# Mutating a nanobody against a DUF1801 protein

The target is a DUF1801 domain-containing protein from Burkholderiales, and the sequence used may be a single domain of it. The site spans helices and loops, combining an acidic stretch with a largely hydrophobic patch and an arginine.

Target sequence: MPATYAAIKRAVIDVVDDFASKDDVVDNYKPSGGKLYDAKTKLITLYINDPVLAMMPIRFNKALRKVAGSGWKNVGSLDLMKKKTIGDLIKLACSAAKVTVSAGEPT

Starting nanobody: DVQLVESGGGLVQAGGSLRLSCAASGFTYKPFLDYWGRQAPGKGREWVSGIEVRKGDIAYASSVKGRFTISRDNAKNTLYLQMNNLKPEDTALYYCVKLVYTGGSGGVPPTQNDYWGQGTQVTVSS

Computed backbone of the complex, before any changes:
Amino acid sequence: MPATYAAIKRAVIDVVDDFASKDDVVDNYKPSGGKLYDAKTKLITLYINDPVLAMMPIRFNKALRKVAGSGWKNVGSLDLMKKKTIGDLIKLACSAAKVTVSAGEPT
Amino acid sequence: DVQLVESGGGLVQAGGSLRLSCAASGFTYKPFLDYWGRQAPGKGREWVSGIEVRKGDIAYASSVKGRFTISRDNAKNTLYLQMNNLKPEDTALYYCVKLVYTGGSGGVPPTQNDYWGQGTQVTVSS
Repeated sequence: MPATYAAIKRAVIDVVDDFASKDDVVDNYKPSGGKLYDAKTKLITLYINDPVLAMMPIRFNKALRKVAGSGWKNVGSLDLMKKKTIGDLIKLACSAAKVTVSAGEPT
Repeated sequence: DVQLVESGGGLVQAGGSLRLSCAASGFTYKPFLDYWGRQAPGKGREWVSGIEVRKGDIAYASSVKGRFTISRDNAKNTLYLQMNNLKPEDTALYYCVKLVYTGGSGGVPPTQNDYWGQGTQVTVSS
């Protein structure tokens, strides 16, 4: 199946949620579901700053390759660092998957 | 009293090796992310390598991949950076950083905090 914006967006949000989760590093913290993430969500509000973004390549590439297929171009730490919003990450992933973002598809 | 103390820097010829250590003391929180950064004279800070505690993921800047190896010794609460095939452009003050989370009881989201060492100088001569 060809890669779609919707599949890429979902994969990016899942990776972001994984890095926002604190349940394995803080005793007795279990984040509830239900926070809505969208393209305007600022990564710093999730405590995803540059050092955290620099760690993303392995999981980011793994998740995105599953939905983007053979056309996926791996991204590195420098590609991810300095991104400010979930939309910035979606835009990067669409570019790496060679998926054109249409009007009305937020990034 | 939270302290991070780097050691192992020095003067080395190009092609040589050094092993940096970052000894942590006074920590009562699990680290979330340990990383090394560096700052060359007159330049900004550069992220070098990190290790994520829970998942064990390791990442490197492209400029050091294949030459540097990050590792941790949990029993000694010490982070290491093995630097091989050193180049003059690796000359910098190397510092370690620990990101930790505090709070979070009862489902309340924790706060991220960072702690920085003072750095250890690495000078690579040609």

All structures and binding outcomes here are computational predictions, and none has been measured. Numbering runs sequentially along each chain, without an antibody scheme. Each trial mutates the incumbent, the best nanobody so far, and is judged against it.

## Trial 1: Gly103Asp

Q: Gly103, in the binder's CDR3 loop, grazes target Val26. What does aspartate do here?

A: The modelled interface is essentially unchanged, and the incumbent stays. Asp103 also only grazes Val26, so its charge probably finds no partner.

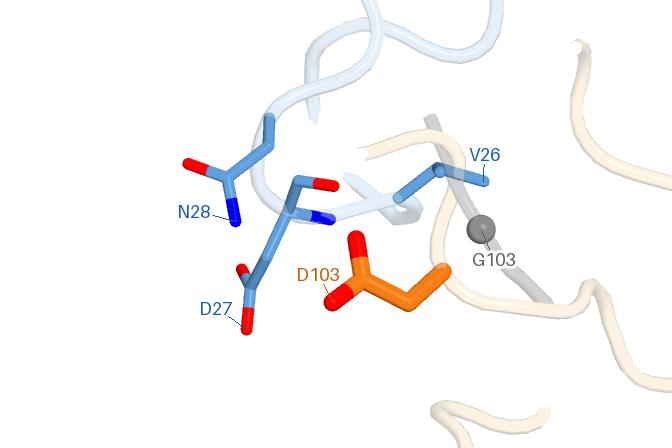
Gly103Asp is shown with the old residue in gray, the new in orange, and target Val26, Asp27 and Asn28 in blue. Dashes in these pictures mark polar contacts in a single prediction; a bond that most other predictions lack is treated as absent in the text.

## Trial 2: Thr111Arg

Q: Thr111 in CDR3 lightly brushes target Tyr47. How does arginine fare?

A: Predicted binding holds level, so the mutation is dropped. Arg111 makes no lasting target contact, suggesting that its length and charge go unused.

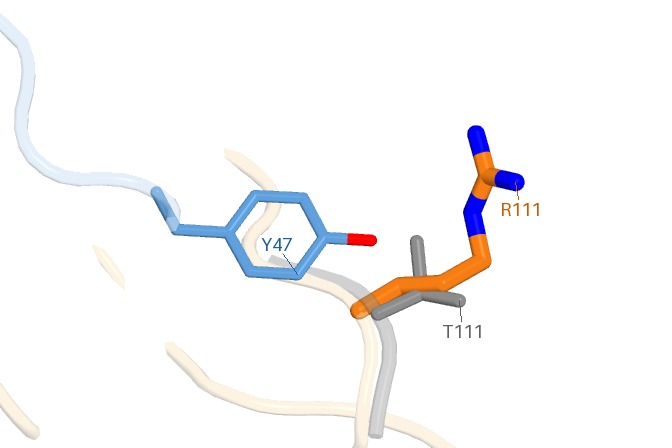
Thr111Arg is shown beside target Tyr47.

## Trial 3: Thr111Pro

Q: What if the same Thr111, at the fringe of target Tyr47, becomes proline?

A: The modelled interface improves, and this becomes the incumbent. Pro111 rests against Tyr47, plausibly because its ring suits an aromatic face and stiffens the loop. Elsewhere, binder Glu52 gains a salt bridge to target Arg59, while binder Tyr101 and Pro110 lose some packing.

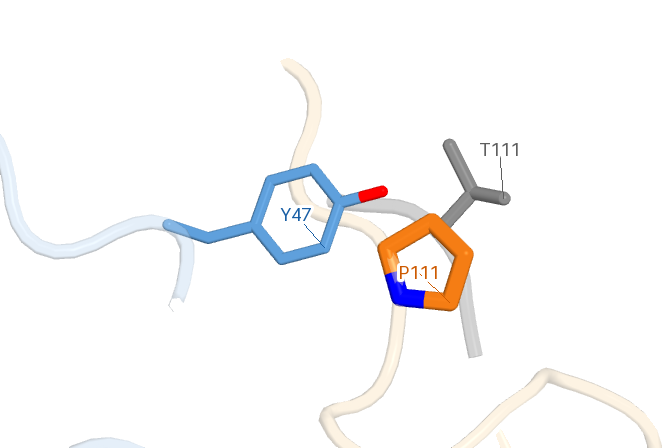
Thr111Pro appears next to target Tyr47.

## Trial 4: Asp57Thr, Gly103Thr and Pro111Lys

Q: Asp57 in CDR2 touches target Ile58 and forms a salt bridge with target Arg59. Binder Gly103 has no steady partner, and Pro111 lies against target Tyr47. What follows from threonines at 57 and 103 and lysine at 111?

A: Predicted binding is about the same, and the incumbent stands. The salt bridge from position 57 and the proline's packing disappear, while binder Lys30 and Arg54 reach target Val25. Gains may offset losses, but the mutations' effects cannot be separated.

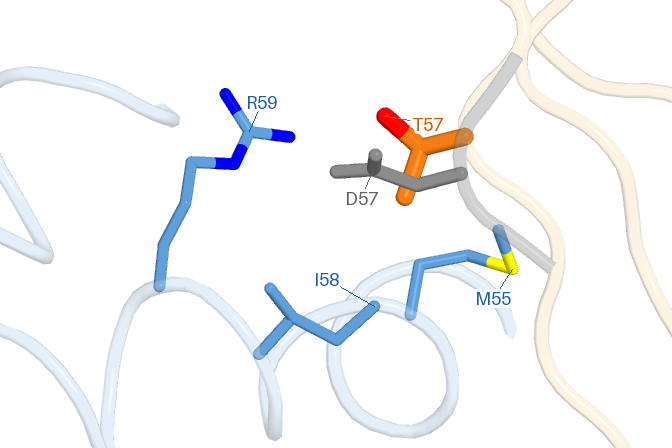
Asp57Thr is shown with target Met55, Ile58 and Arg59.

## Trial 5: Ala59Val

Q: Ala59 in CDR2 sits against target Met55. What happens with valine?

A: The mutation is predicted to strengthen binding and is carried forward. Val59 keeps Met55 and also reaches target Ile58, so its branched side chain probably fills spare room on this hydrophobic surface.

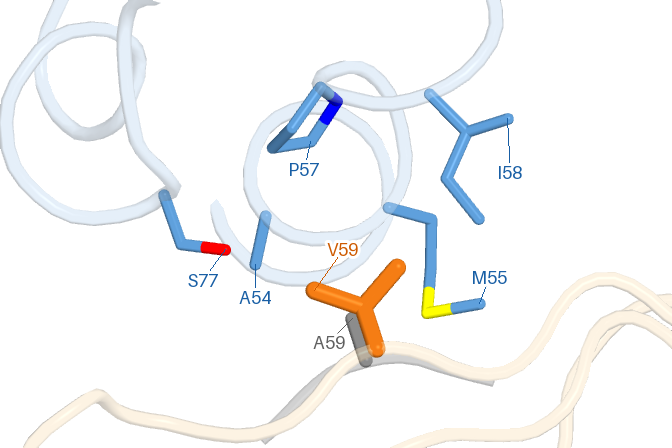
Ala59Val is shown among target Ala54, Met55 and Ile58.

## Trial 6: Leu99Ile

Q: Leu99 in CDR3 skims target Asn49, Pro51 and Val52. Does its isomer isoleucine behave differently?

A: The modelled interface holds steady, and leucine stays. Ile99 skims only Pro51, and neither shape seems close enough to contribute much.

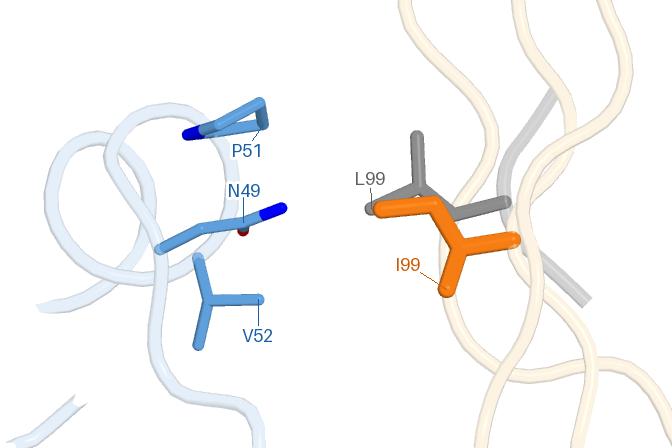
Leu99Ile appears with target Asn49, Pro51 and Val52.

## Trial 7: Val59Ala, Val108Glu and Pro110Thr

Q: Binder Val59 contacts target Met55 and Ile58. In CDR3, Val108 grazes target Tyr29 and Pro110 leans on target Lys22. What if they become alanine, glutamate and threonine, respectively?

A: The modelled interface deteriorates sharply, and the set is discarded. Ala59 loses Ile58, Glu108 finds no stable partner, and Thr110 merely brushes target Tyr47. Undoing the valine probably costs something, and removing a proline may loosen CDR3, but each mutation's share is unknown.

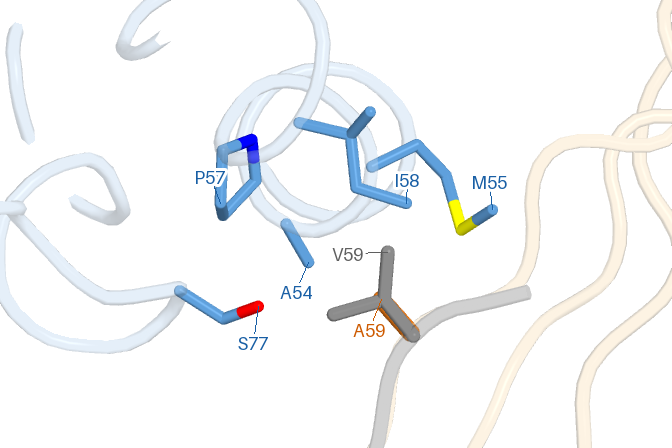
Val59Ala is shown near target Ala54, Met55 and Ile58.

## Trial 8: Lys55Glu

Q: Lys55 in CDR2 forms a salt bridge with target Asp18 while lying against the like-charged target Arg59. What does reversing its charge do?

A: It is predicted to weaken binding, so lysine remains. Glu55 still touches Arg59 but loses the bridge to Asp18. Pairing with that acid appears to matter more than relieving repulsion from the arginine.

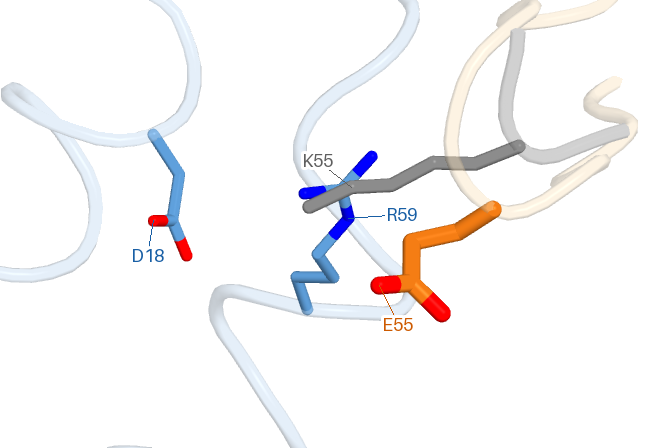
Lys55Glu is drawn with target Asp18 and Arg59.

## Trial 9: Lys30Met, Phe32Tyr and Tyr35Asp

Q: In CDR1, Lys30 has no steady contact, Phe32 meets target Lys22 and Val52, and Tyr35 rests on target Pro51. How do methionine, tyrosine and aspartate fare in their respective places?

A: Predicted binding weakens greatly, and the incumbent is kept. The variant cannot be placed reliably on the target, so contacts offer no explanation. A charge beside nonpolar Pro51 is one possible cause.

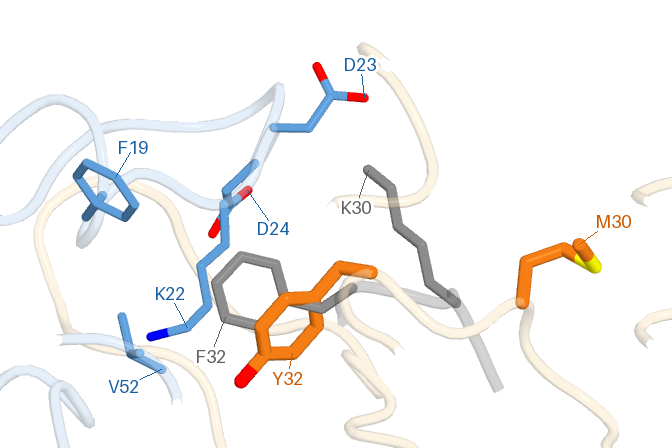
Phe32Tyr and Lys30Met are overlaid on the incumbent's pose, with target Phe19, Lys22, Asp24 and Val52.

## Trial 10: Tyr35Ser

Q: What if only binder Tyr35, which rests on target Pro51, changes, this time to serine?

A: The modelled interface deteriorates severely, and tyrosine stays. Ser35 scarcely reaches Pro51, the nanobody shifts, and binder Phe32 and Pro110 come away from target Lys22. The aromatic ring probably anchors the pose, which would also fit the previous trial.

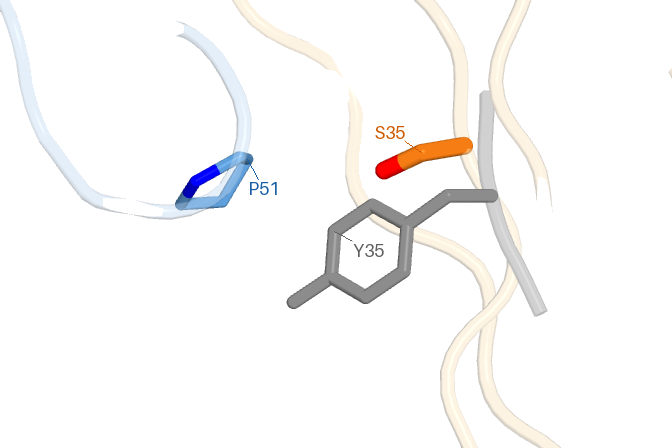
Tyr35Ser is shown beside target Pro51.

## Trial 11: Lys55Arg, Ser105Arg and Gln112Arg

Q: Binder Lys55 pairs with target Asp18. In CDR3, Ser105 has no steady contact, while Gln112 hydrogen-bonds to target Lys22 and touches target Tyr47. What if all three become arginine?

A: Together they are predicted to strengthen binding, and all enter the incumbent. Arg55 keeps the lysine's contacts, and Arg105 remains unengaged. Arg112 hydrogen-bonds to the backbone of target Phe19 and Tyr47 and lies against target Ser21 and Tyr47.

Binder Lys30 also gains a salt bridge to target Asp24, and binder Pro110 a backbone hydrogen bond to Ser21, though binder Glu52 loses its bridge. Arginine's long reach and hydrogen-bond donors suit backbone carbonyls, but this trial alone credits no single mutation.

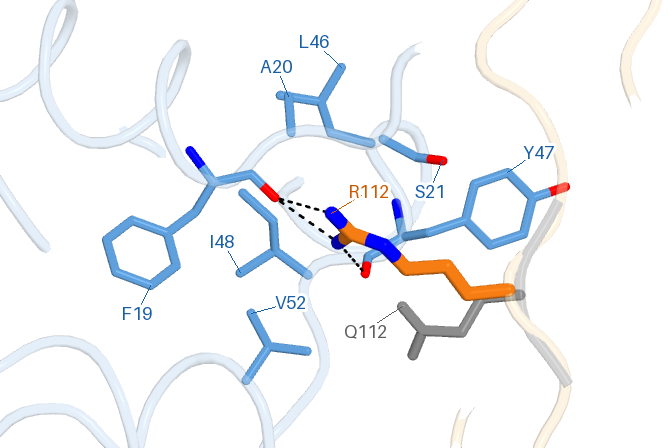
Gln112Arg is shown among target Phe19, Ser21 and Tyr47.

## Trial 12: Arg112Leu

Q: Binder Arg112 bonds to the backbone of target Phe19 and Tyr47. What does leucine do in its place?

A: The modelled interface deteriorates, and the mutation is rejected. Leu112 still touches Tyr47, but its side chain cannot hydrogen-bond. Binder Lys30's salt bridge and Pro110's hydrogen bond also vanish. Nonpolar contact alone seems a poor substitute here.

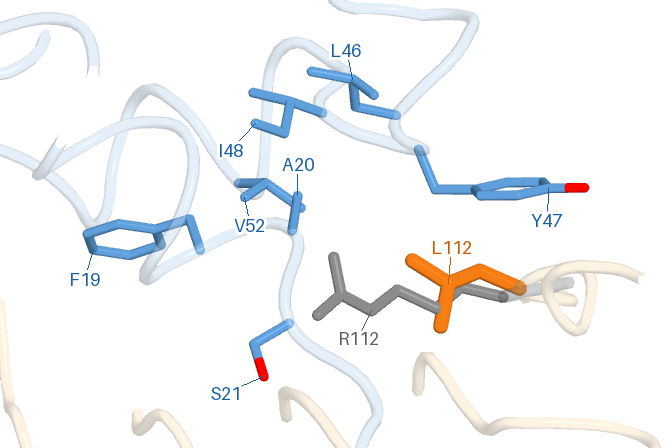
Arg112Leu appears with target Phe19, Ser21 and Tyr47.

## Trial 13: Arg112Gln

Q: What if binder Arg112, spanning target Phe19 and Tyr47, returns to glutamine while the other new arginines remain?

A: The reversion is predicted to weaken binding, so Arg112 stays. Gln112 touches Tyr47 without the backbone bonds, and binder Lys30 and Pro110 lose the same bonds as with leucine. This isolates a contribution from Arg112 and suggests that polarity is not enough without arginine's reach or charge.

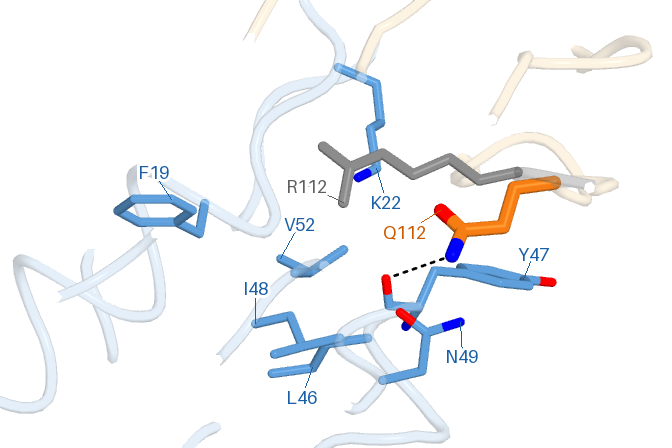
Arg112Gln is shown with target Phe19, Lys22 and Tyr47.

## Trial 14: Leu33Phe

Q: Leu33 in CDR1 sits among target Pro51, Val52 and Met55. How does phenylalanine compare?

A: Predicted binding weakens, and leucine is retained. Phe33 touches the same residues, while the binder's framework Trp47 loses target Met81. The bulkier ring may nudge the surfaces apart, though the contacts give no clear explanation.

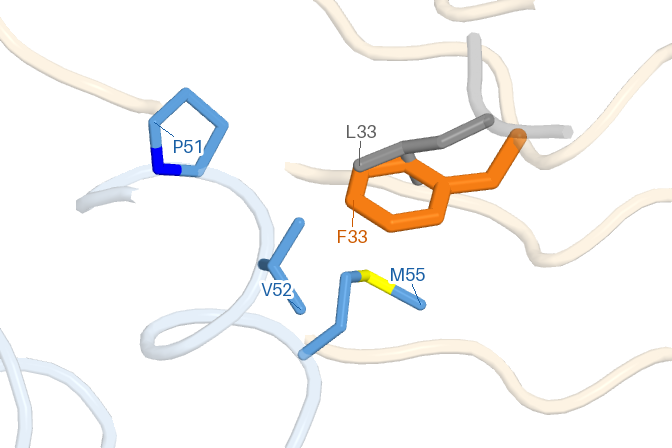
Leu33Phe is drawn against target Pro51, Val52 and Met55.

## Trial 15: Val59Trp

Q: Binder Val59 lies against target Met55 and Ile58. What happens with tryptophan?

A: The modelled interface deteriorates markedly, leaving the incumbent in place. Trp59 contacts target Ala54 and Met55 but loses Ile58, and binder Trp47 parts from target Ser77. With valine also favored over alanine, the space appears to suit a medium-sized side chain.

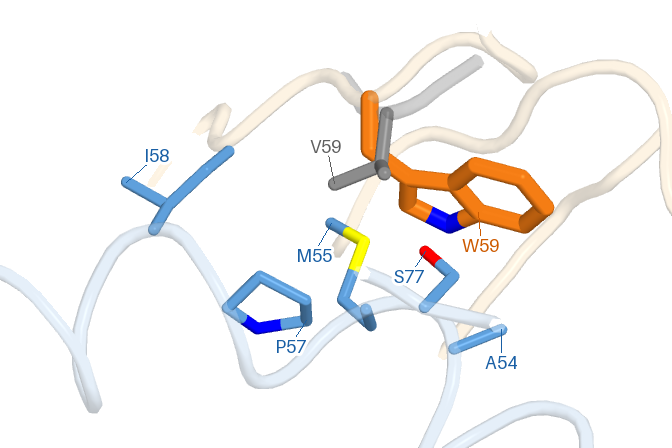
Val59Trp is shown with target Ala54, Met55, Ile58 and Ser77.

## Trial 16: Tyr101Asn

Q: Tyr101 in CDR3 now leans on target Ser21. What does the smaller asparagine do?

A: Predicted binding hardly moves, and the mutation is not kept. Asn101 only brushes Ser21, and some packing elsewhere is lost while binder Asp57 regains target Ile58. This ring seems to contribute little overall.

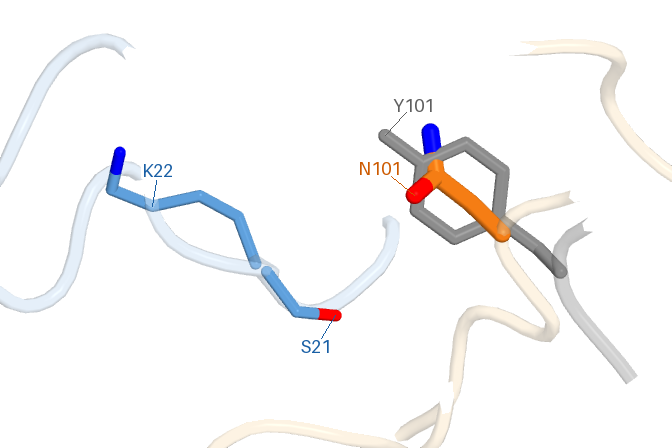
Tyr101Asn appears beside target Ser21 and Lys22.

## Trial 17: Glu52Arg

Q: Glu52 in CDR2 makes glancing contact with target Phe19 and Met55. What comes of switching it to arginine?

A: The modelled interface is no better or worse, and the incumbent stands. Arg52 forms salt bridges with target Asp18 and Asp23, bonds to the Asp18 backbone and rests against Phe19. However, it sits near the positive target Arg59, and binder Pro110 loses its hydrogen bond to target Ser21. The gains and costs may cancel.

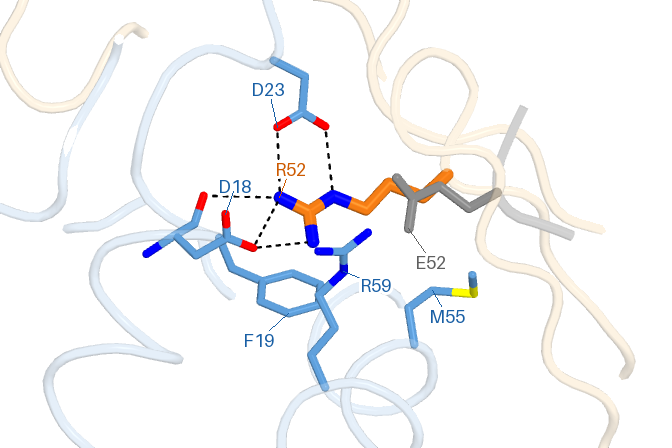
Glu52Arg is shown with target Asp18, Phe19, Asp23 and Arg59.

## The resulting design

The best design is the incumbent from trial 11, carrying Lys55Arg, Ala59Val, Ser105Arg, Thr111Pro and Gln112Arg. Its modelled interface is far better than the starting one and is predicted with confidence.

Final nanobody: DVQLVESGGGLVQAGGSLRLSCAASGFTYKPFLDYWGRQAPGKGREWVSGIEVRRGDIVYASSVKGRFTISRDNAKNTLYLQMNNLKPEDTALYYCVKLVYTGGRGGVPPPRNDYWGQGTQVTVSS

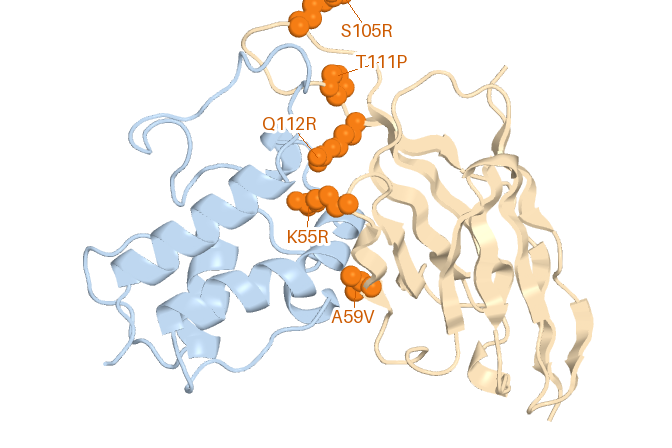
The whole complex shows the target in pale blue and the nanobody in pale orange, with side chains that differ from the start as orange spheres.

## What this target wants from a binder

On the hydrophobic patch, the predictions favor closely fitted side chains: an aromatic Tyr35 on target Pro51, Leu33 against target Pro51, Val52 and Met55, and a medium-sized Val59 against target Met55 and Ile58. Binder Trp47 extends this surface, though it is untested.

In CDR3, they favor Pro111 over threonine beside target Tyr47, and Arg112 reaching the backbone of target Phe19 and Tyr47. Binder Pro109 and Pro110 lie against the target loop around Ser21, but neither is tested alone. In CDR2, they favor a positive side chain at position 55, paired with target Asp18.

The predictions argue against shrinking binder Tyr35, putting bulky aromatics at 33 or 59, placing an acid at 55, or replacing Arg112 with leucine or glutamine. The mutations tried at binder positions 99, 101 and 103 make little difference, and even new salt bridges from position 52 bring no net predicted gain, so each new contact needs weighing against what it displaces.